Designing a Minibinder Against Cas2

How can a small protein grip a surface crowded with arginine and lysine? Their charged tips are comfortable in water, so a partner must repay whatever hydration it removes, while their long stems offer some nonpolar surface. This is the problem posed by our site on Cas2, a CRISPR-associated endoribonuclease from Streptomyces.

Target sequence: MDLLLTYDVDTTTPEGRRRLRRVAKLCEGHGIRVQKSVFEIVSDDKNLLMLLGKLDSIVNADCDSIRIYRLPHEGFESVQTLGIAEAQRHRDDLVL

Starting minibinder: SKEAIKRYKEIEKEDEKLDKNFVKTGKGEEEFVLKSIRLYLQQLRIVYSYMSEEEARERLLQILKQLKGQPEMFGNLPLDKHQKLVDEVKKEYQ

Co-folded model of the target and the binder:
Amino acid sequence: MDLLLTYDVDTTTPEGRRRLRRVAKLCEGHGIRVQKSVFEIVSDDKNLLMLLGKLDSIVNADCDSIRIYRLPHEGFESVQTLGIAEAQRHRDDLVL
Amino acid sequence: SKEAIKRYKEIEKEDEKLDKNFVKTGKGEEEFVLKSIRLYLQQLRIVYSYMSEEEARERLLQILKQLKGQPEMFGNLPLDKHQKLVDEVKKEYQ
Repeated sequence: MDLLLTYDVDTTTPEGRRRLRRVAKLCEGHGIRVQKSVFEIVSDDKNLLMLLGKLDSIVNADCDSIRIYRLPHEGFESVQTLGIAEAQRHRDDLVL
Repeated sequence: SKEAIKRYKEIEKEDEKLDKNFVKTGKGEEEFVLKSIRLYLQQLRIVYSYMSEEEARERLLQILKQLKGQPEMFGNLPLDKHQKLVDEVKKEYQ
């Protein structure tokens, strides 16, 4: 399944900057960064559940936001781009 | 492998200790930033250990390029220090 993950982490504190680094590192292990806070992830139910559990352990529910969209139909193959955004080749098993 | 997971967790603990020291003292920001980025790349190298050497190198270089656009993650790094990190990644896989 093709997932679009976006995050908005509060970086006004040192702890918030650390949470951002942990979120970004985790996402780099699950997919490809396509914008500063946007990842494209090819996943299955098991890896998604693991990702959600790890993200939940990192974020501060009072000030952070993560959104995950499951793309319908052709997923990332139907993406329209402008500028320097190129479609990226995904890999199946990127999880620790 | 169990060794890779253990090493990953060791790096995570080292990064936490580094962060706590910087928060406590407020000093040595450039050294803190440089060390933090090196630990980050070391952990990602473990994540990318299943890739070919060339693929892993390109992924790490892309991450360094992206870090220039995101000072909120690690703060601002002088251009010469950033280039030093780039050169280290390129050299490691020659």

All structures and effects here are a structural model's predictions, plausible but unconfirmed by experiment. Each design mutates the incumbent, the best binder so far.

What happens with E55D and M73V? Binder Glu55 forms a salt bridge with target Arg91, while Met73, in a loop, lies against target Leu20, Arg21 and Ala24 and hydrogen-bonds to Arg21 through its backbone.

Result: The pair is predicted to be neutral, and the incumbent stays. Asp55 loses the bridge and Val73 reaches only Leu20, so these contacts do not explain why shortening costs so little.

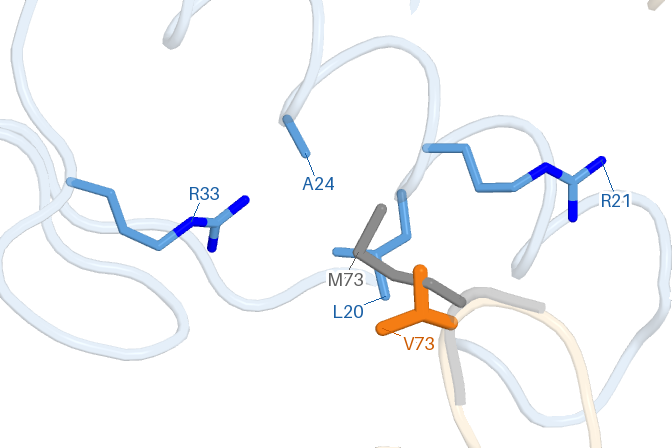
M73V is shown with the old side chain gray, the new one orange, and target Leu20, Arg21, Ala24 and Arg33 blue. Dashes in these pictures mark polar contacts in a single prediction; only those that persist from model to model count as bonds in the text.

Can this loop take charges, with Q70D and M73K? Binder Gln70 hydrogen-bonds to target Arg33 and touches Lys36; Met73 covers the patch around target Leu20.

Result: The mutations are predicted to diminish binding and are dropped. No reliable binding arrangement emerges, perhaps because lysine brings positive charge to a partly nonpolar patch beside target Arg21.

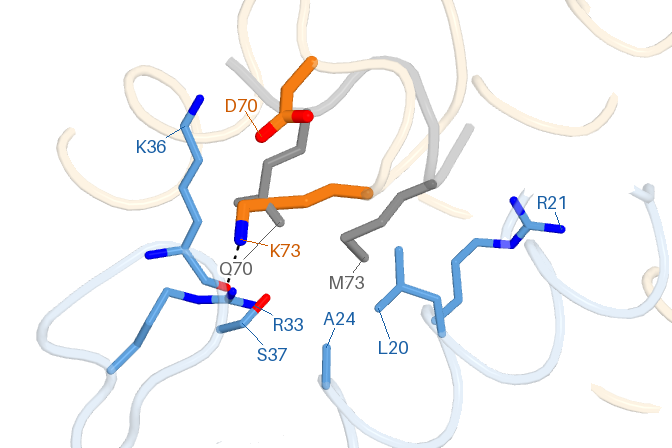
M73K and Q70D appear with target Leu20, Arg21, Arg33 and Lys36.

What about M51E with I63P? Binder loop residue Met51 has no lasting target contact, and Ile63, in helix 3, rests against target Glu28.

Result: A large boost to binding is predicted, making this the incumbent. Glu51 only grazes target Arg91, as Pro63 does Glu28, but binder Asp15, Ser36 and Tyr40 newly engage target Arg21. Proline may reshape the helix, though neither mutation can be credited alone.

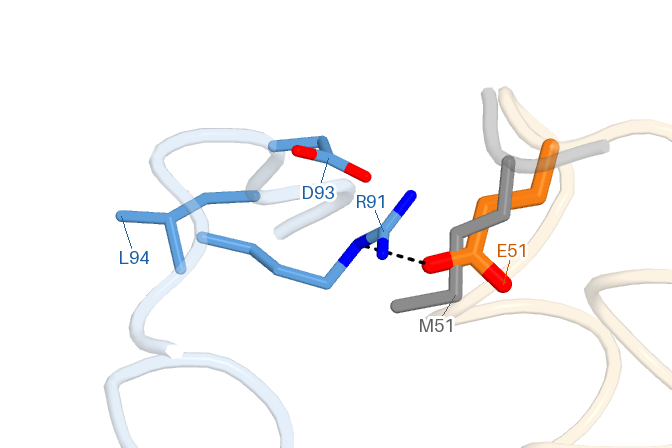
M51E is drawn with target Arg91, Asp93 and Leu94.

How do Y8Q, Y50F and P63I fare together? Binder Tyr8 leans on target Leu96 and Tyr50 on target Leu94, while Pro63 brushes Glu28.

Result: They are predicted to be strongly deleterious and are discarded. The binder cannot be placed with confidence; weaker packing against the target's terminal leucines is one possible cause.

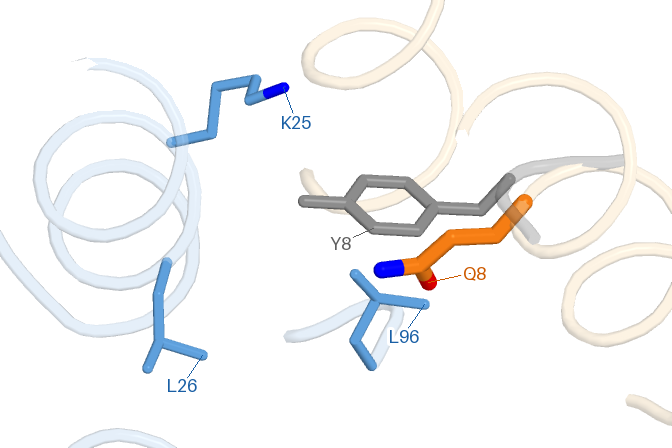
An overlay shows Y8Q with target Lys25, Leu26 and Leu96.

And Y50F with E51M? Binder Tyr50 contacts target Leu94, and Glu51 just reaches target Arg91.

Result: Predicted binding diminishes sharply, so the incumbent stands. Both mutations make the loop less polar, but without a dependable pose, no contacts explain the loss.

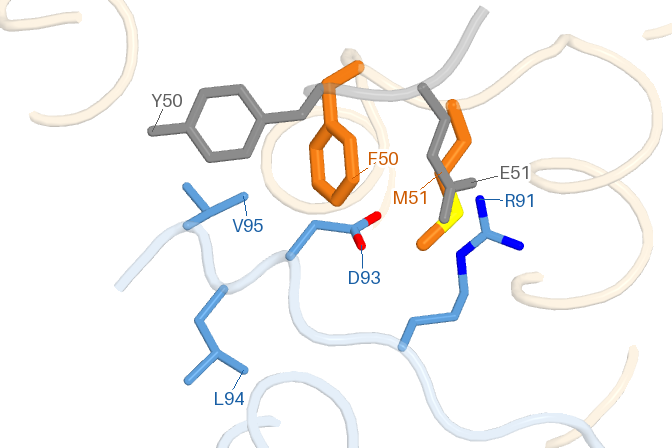
An overlay shows Y50F and E51M with target Arg91, Asp93 and Leu94.

What follows from D19F and I46A? Binder Asp19, in helix 1, touches target Arg18 and pairs with the charge of Arg21. Binder Ile46, in helix 2, has no regular target partner.

Result: This design is predicted to be beneficial and becomes the incumbent. Phe19 spreads across target Pro14, Glu15 and Arg18, while Ala46 stays off the interface. A ring against proline and side-chain stems plausibly outweighs the lost polar links to Arg21, although I46A may contribute.

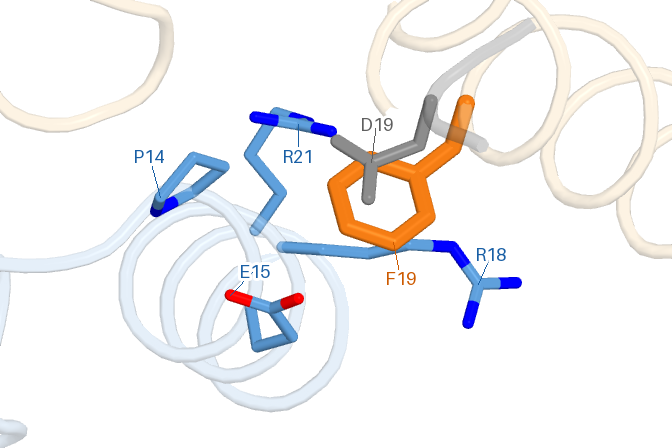
D19F is shown with target Pro14, Glu15, Arg18 and Arg21.

What do Y50F, E51M and P63I do in this background? None of these binder positions now holds a steady target contact.

Result: Together they are predicted to boost binding, and all are carried forward. Ile63 meets target Glu28, while Phe50 and Met51 remain unengaged. Binder Arg59 and Gln66 gain hydrogen bonds to the target backbone at Gly31 and Arg33, respectively, and Gln70 bonds to Arg33, suggesting a better-seated helix 3. Each mutation appeared in a rejected design, so context seems to matter.

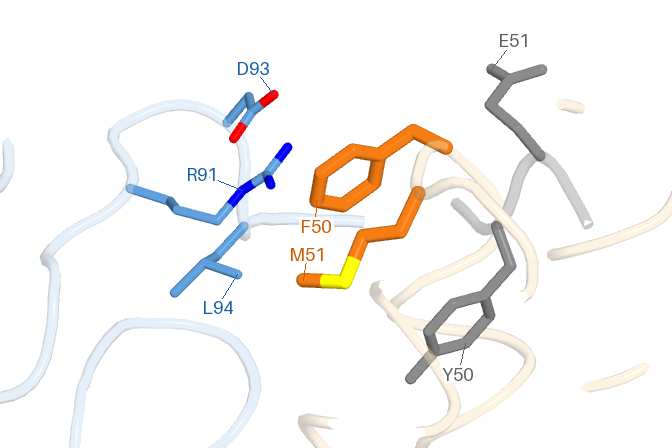
Y50F and E51M are seen in overlay with target Arg91, Asp93 and Leu94.

What if helix 2 receives F32Q and Q43E? Binder Phe32 skims target Arg21, and Gln43 lies along target Lys25, hydrogen-bonding to it.

Result: The pair is predicted to be highly deleterious and is not kept. Glu43 gains a salt bridge to Lys25, but Gln32 has no stable contact and binder Glu12 loses its bridge to target Arg18. Phe32 may support the binder's own fold.

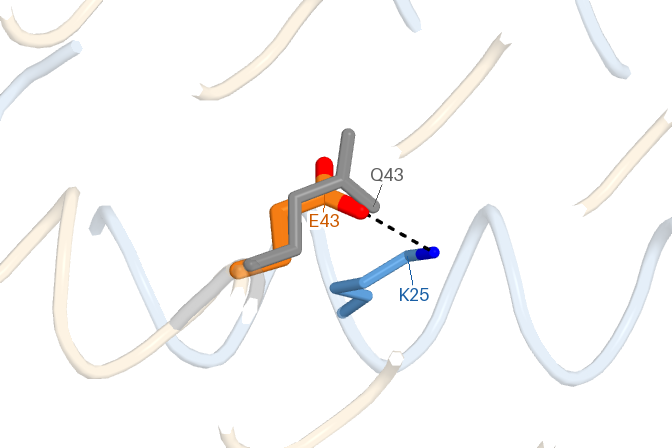
Q43E is drawn with target Lys25.

How do the aromatic mutations G69W and Q70Y behave? Binder Gly69, ending helix 3, makes a backbone hydrogen bond to target Lys36; Gln70 bonds to Arg33 and touches Lys36.

Result: The predicted effect is neutral, leaving the incumbent in place. Trp69 finds no lasting partner, while Tyr70 lies against target Arg33 and Lys36. That packing may offset the lost hydrogen bonds.

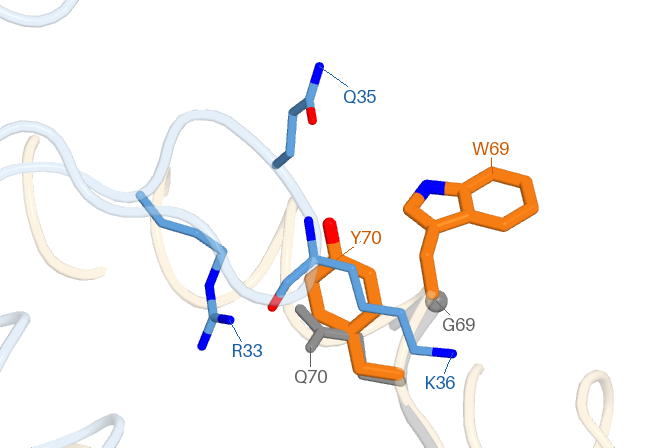
Q70Y and G69W appear with target Arg33, Gln35 and Lys36.

What should we expect of I63F and F74M? Binder Ile63 sits against target Glu28, and loop residue Phe74 against target Arg21.

Result: Binding is predicted to diminish greatly, and both are dropped. Phe63 touches target Lys25 as well as Glu28, but Met74 disengages, and binder Gln66 and Gln70 lose their hydrogen bonds to Arg33. Added bulk at 63, the missing ring at 74, or both could be responsible.

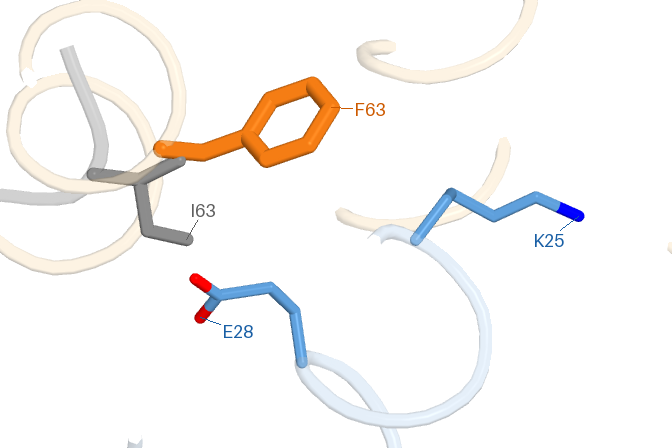
I63F is shown with target Lys25 and Glu28.

What does Q43E do alongside A46V? Binder Gln43 hydrogen-bonds to target Lys25, and Ala46 has no consistent target contact.

Result: This combination is predicted to be neutral and is not adopted. Glu43 bridges to Lys25, but binder Glu12 loses its bridges to target Arg18 and Arg22, perhaps an even trade. This points toward F32Q as the earlier liability, without isolating it.

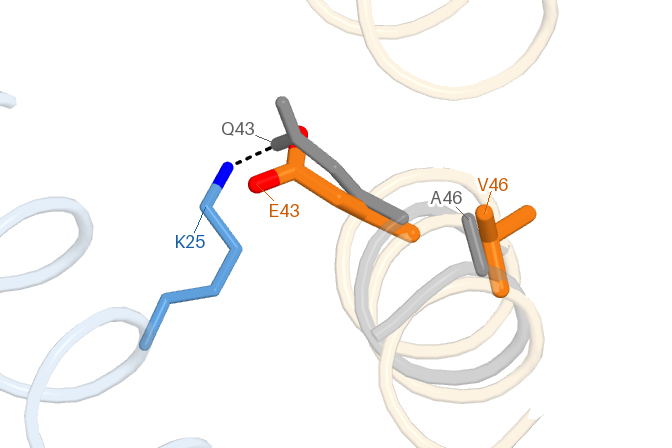
Q43E and A46V are drawn with target Lys25.

What comes of F50D and F74L? Binder Phe50 makes no persistent target contact, whereas Phe74 rests on target Arg21.

Result: The design is predicted to be severely deleterious and is set aside. No trustworthy pose emerges. Leucine may cover arginine less well than a flat ring, or aspartate may unsettle the loop at 50.

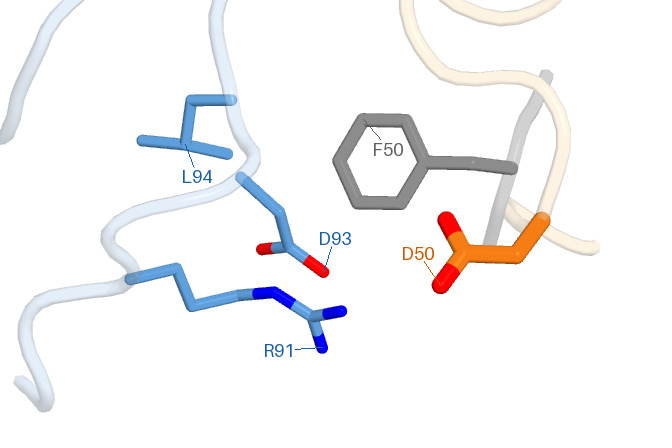
An overlay shows F50D with target Arg91, Asp93 and Leu94.

How does the interface respond to Y40R and M51E? Binder Tyr40, in helix 2, lies across target Arg21 and Lys25; Met51 has no steady partner.

Result: Predicted binding diminishes steeply, and the incumbent remains. Arg40 forms a salt bridge with target Glu28 but sits close to positive Lys25. Repulsion may explain why the binder shifts and its Glu12 parts from target Arg18 and Arg22.

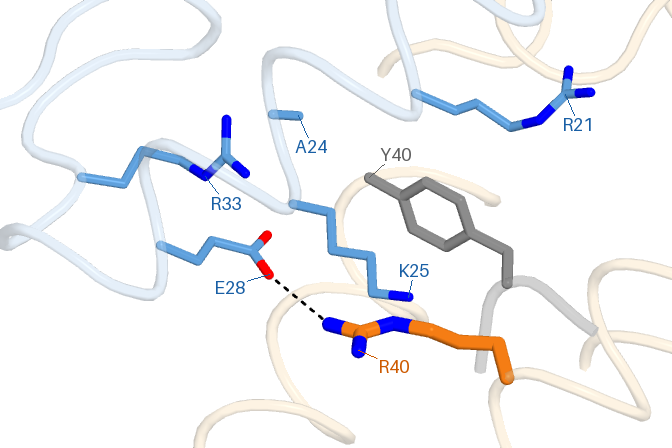
Y40R appears with target Arg21, Lys25 and Glu28.

What about F74Y and N76Q? Binder Phe74 covers target Arg21, and its loop neighbor Asn76 lightly touches target Arg17.

Result: A strongly deleterious effect is predicted, so neither is retained. Tyr74 still meets Arg21, but Gln76 loses touch, binder Tyr40 leaves Arg21, and binder Tyr48 and Gln66 lose hydrogen bonds to the target backbone. Accommodating the added hydroxyl may disturb the surrounding fit.

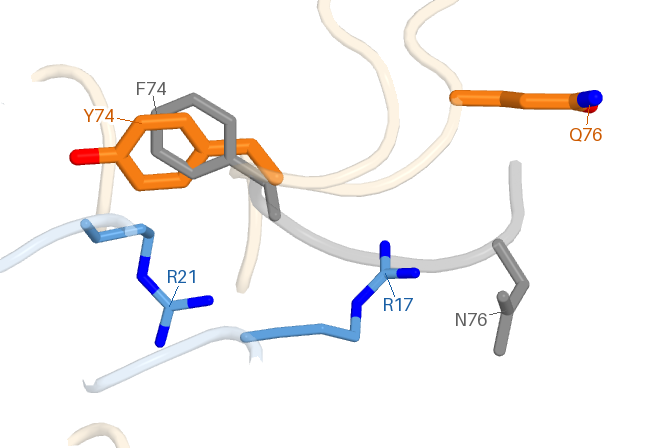
F74Y and N76Q are shown with target Arg17 and Arg21.

Where do F19W and R59A lead? Binder Phe19 spans target Pro14, Glu15 and Arg18. Binder Arg59, in helix 3, bridges to target Glu28 and bonds to the backbone of Gly31.

Result: They are predicted to diminish binding greatly and are rejected. Trp19 keeps the same partners, while Ala59 keeps none. Losing the arginine's anchoring is the likelier cause, though the larger ring is not tested alone.

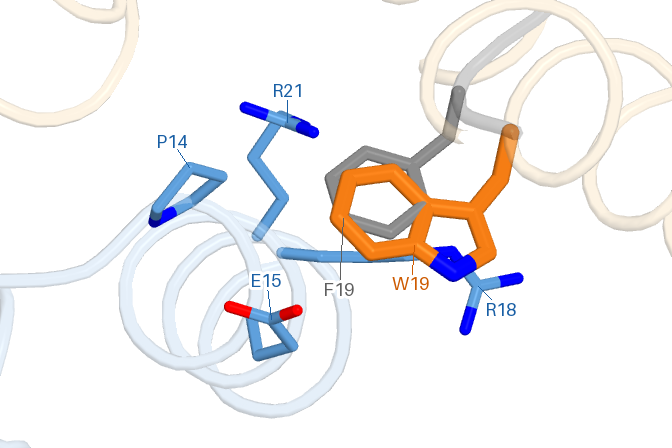
F19W is drawn with target Pro14, Glu15, Arg18 and Arg21.

What do L44R and F50K bring? Binder Leu44, in helix 2, nestles against target Lys25 and Glu28; Phe50 has no sustained target contact.

Result: The pair is predicted to be highly deleterious and is discarded. The binder shifts, Arg44 merely grazes target Arg89, and Lys50 finds no partner. A positive side chain probably fits poorly where leucine lay against Lys25.

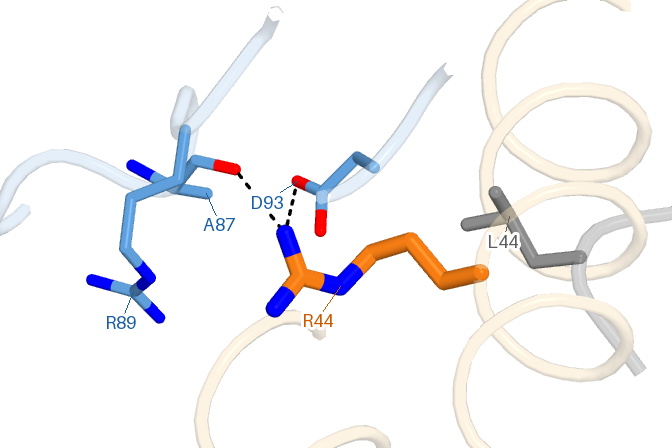
An overlay shows L44R with target Ala87, Arg89 and Asp93.

The best design overall is the incumbent formed by Y50F, E51M and P63I, predicted to bind far better than the start, with a confidently modelled interface. Positions 51 and 63 have reverted, so its net mutations are D19F, I46A and Y50F.

Final sequence: SKEAIKRYKEIEKEDEKLFKNFVKTGKGEEEFVLKSIRLYLQQLRAVYSFMSEEEARERLLQILKQLKGQPEMFGNLPLDKHQKLVDEVKKEYQ

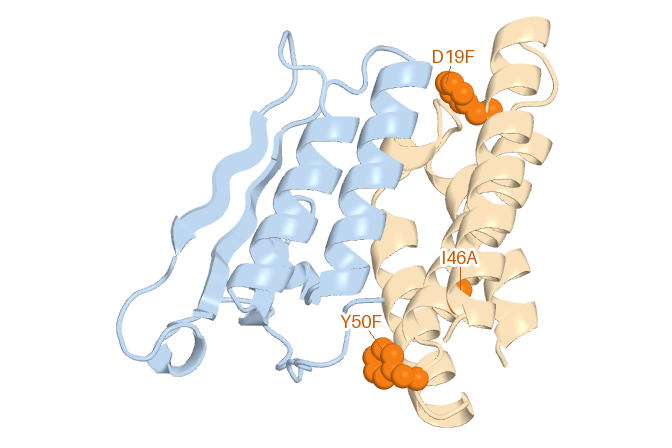
The whole final complex shows the target in pale blue and the binder in pale orange, with side chains that differ from the start as orange spheres.

So what does this target want? On binder helix 1, the predictions favor acids and a ring: Glu12 facing target Arg18, Arg22 and Lys25, Asp15 facing Arg18, and Phe19 over target Pro14. At the center they favor uncharged packing against target Arg21 and Lys25, supplied by binder Tyr40, Leu44 and Phe74, with glutamine or possibly glutamate at 43. Binder Arg59 supplies a positive charge for target Glu28, with aliphatic Ile63 alongside, while binder Tyr48, Arg59 and Gln66 hydrogen-bond to the target backbone.

Binder positions 69 and 70 appear to tolerate aromatics, and 73 a smaller nonpolar residue. The predictions disfavor designs that put positive charge at 40, 44 or 73, remove Arg59, or replace Phe32 or Phe74. Because every design combines mutations, these preferences remain inferences, but together they favor covering the stems of the target's basic side chains as well as pairing with their charges.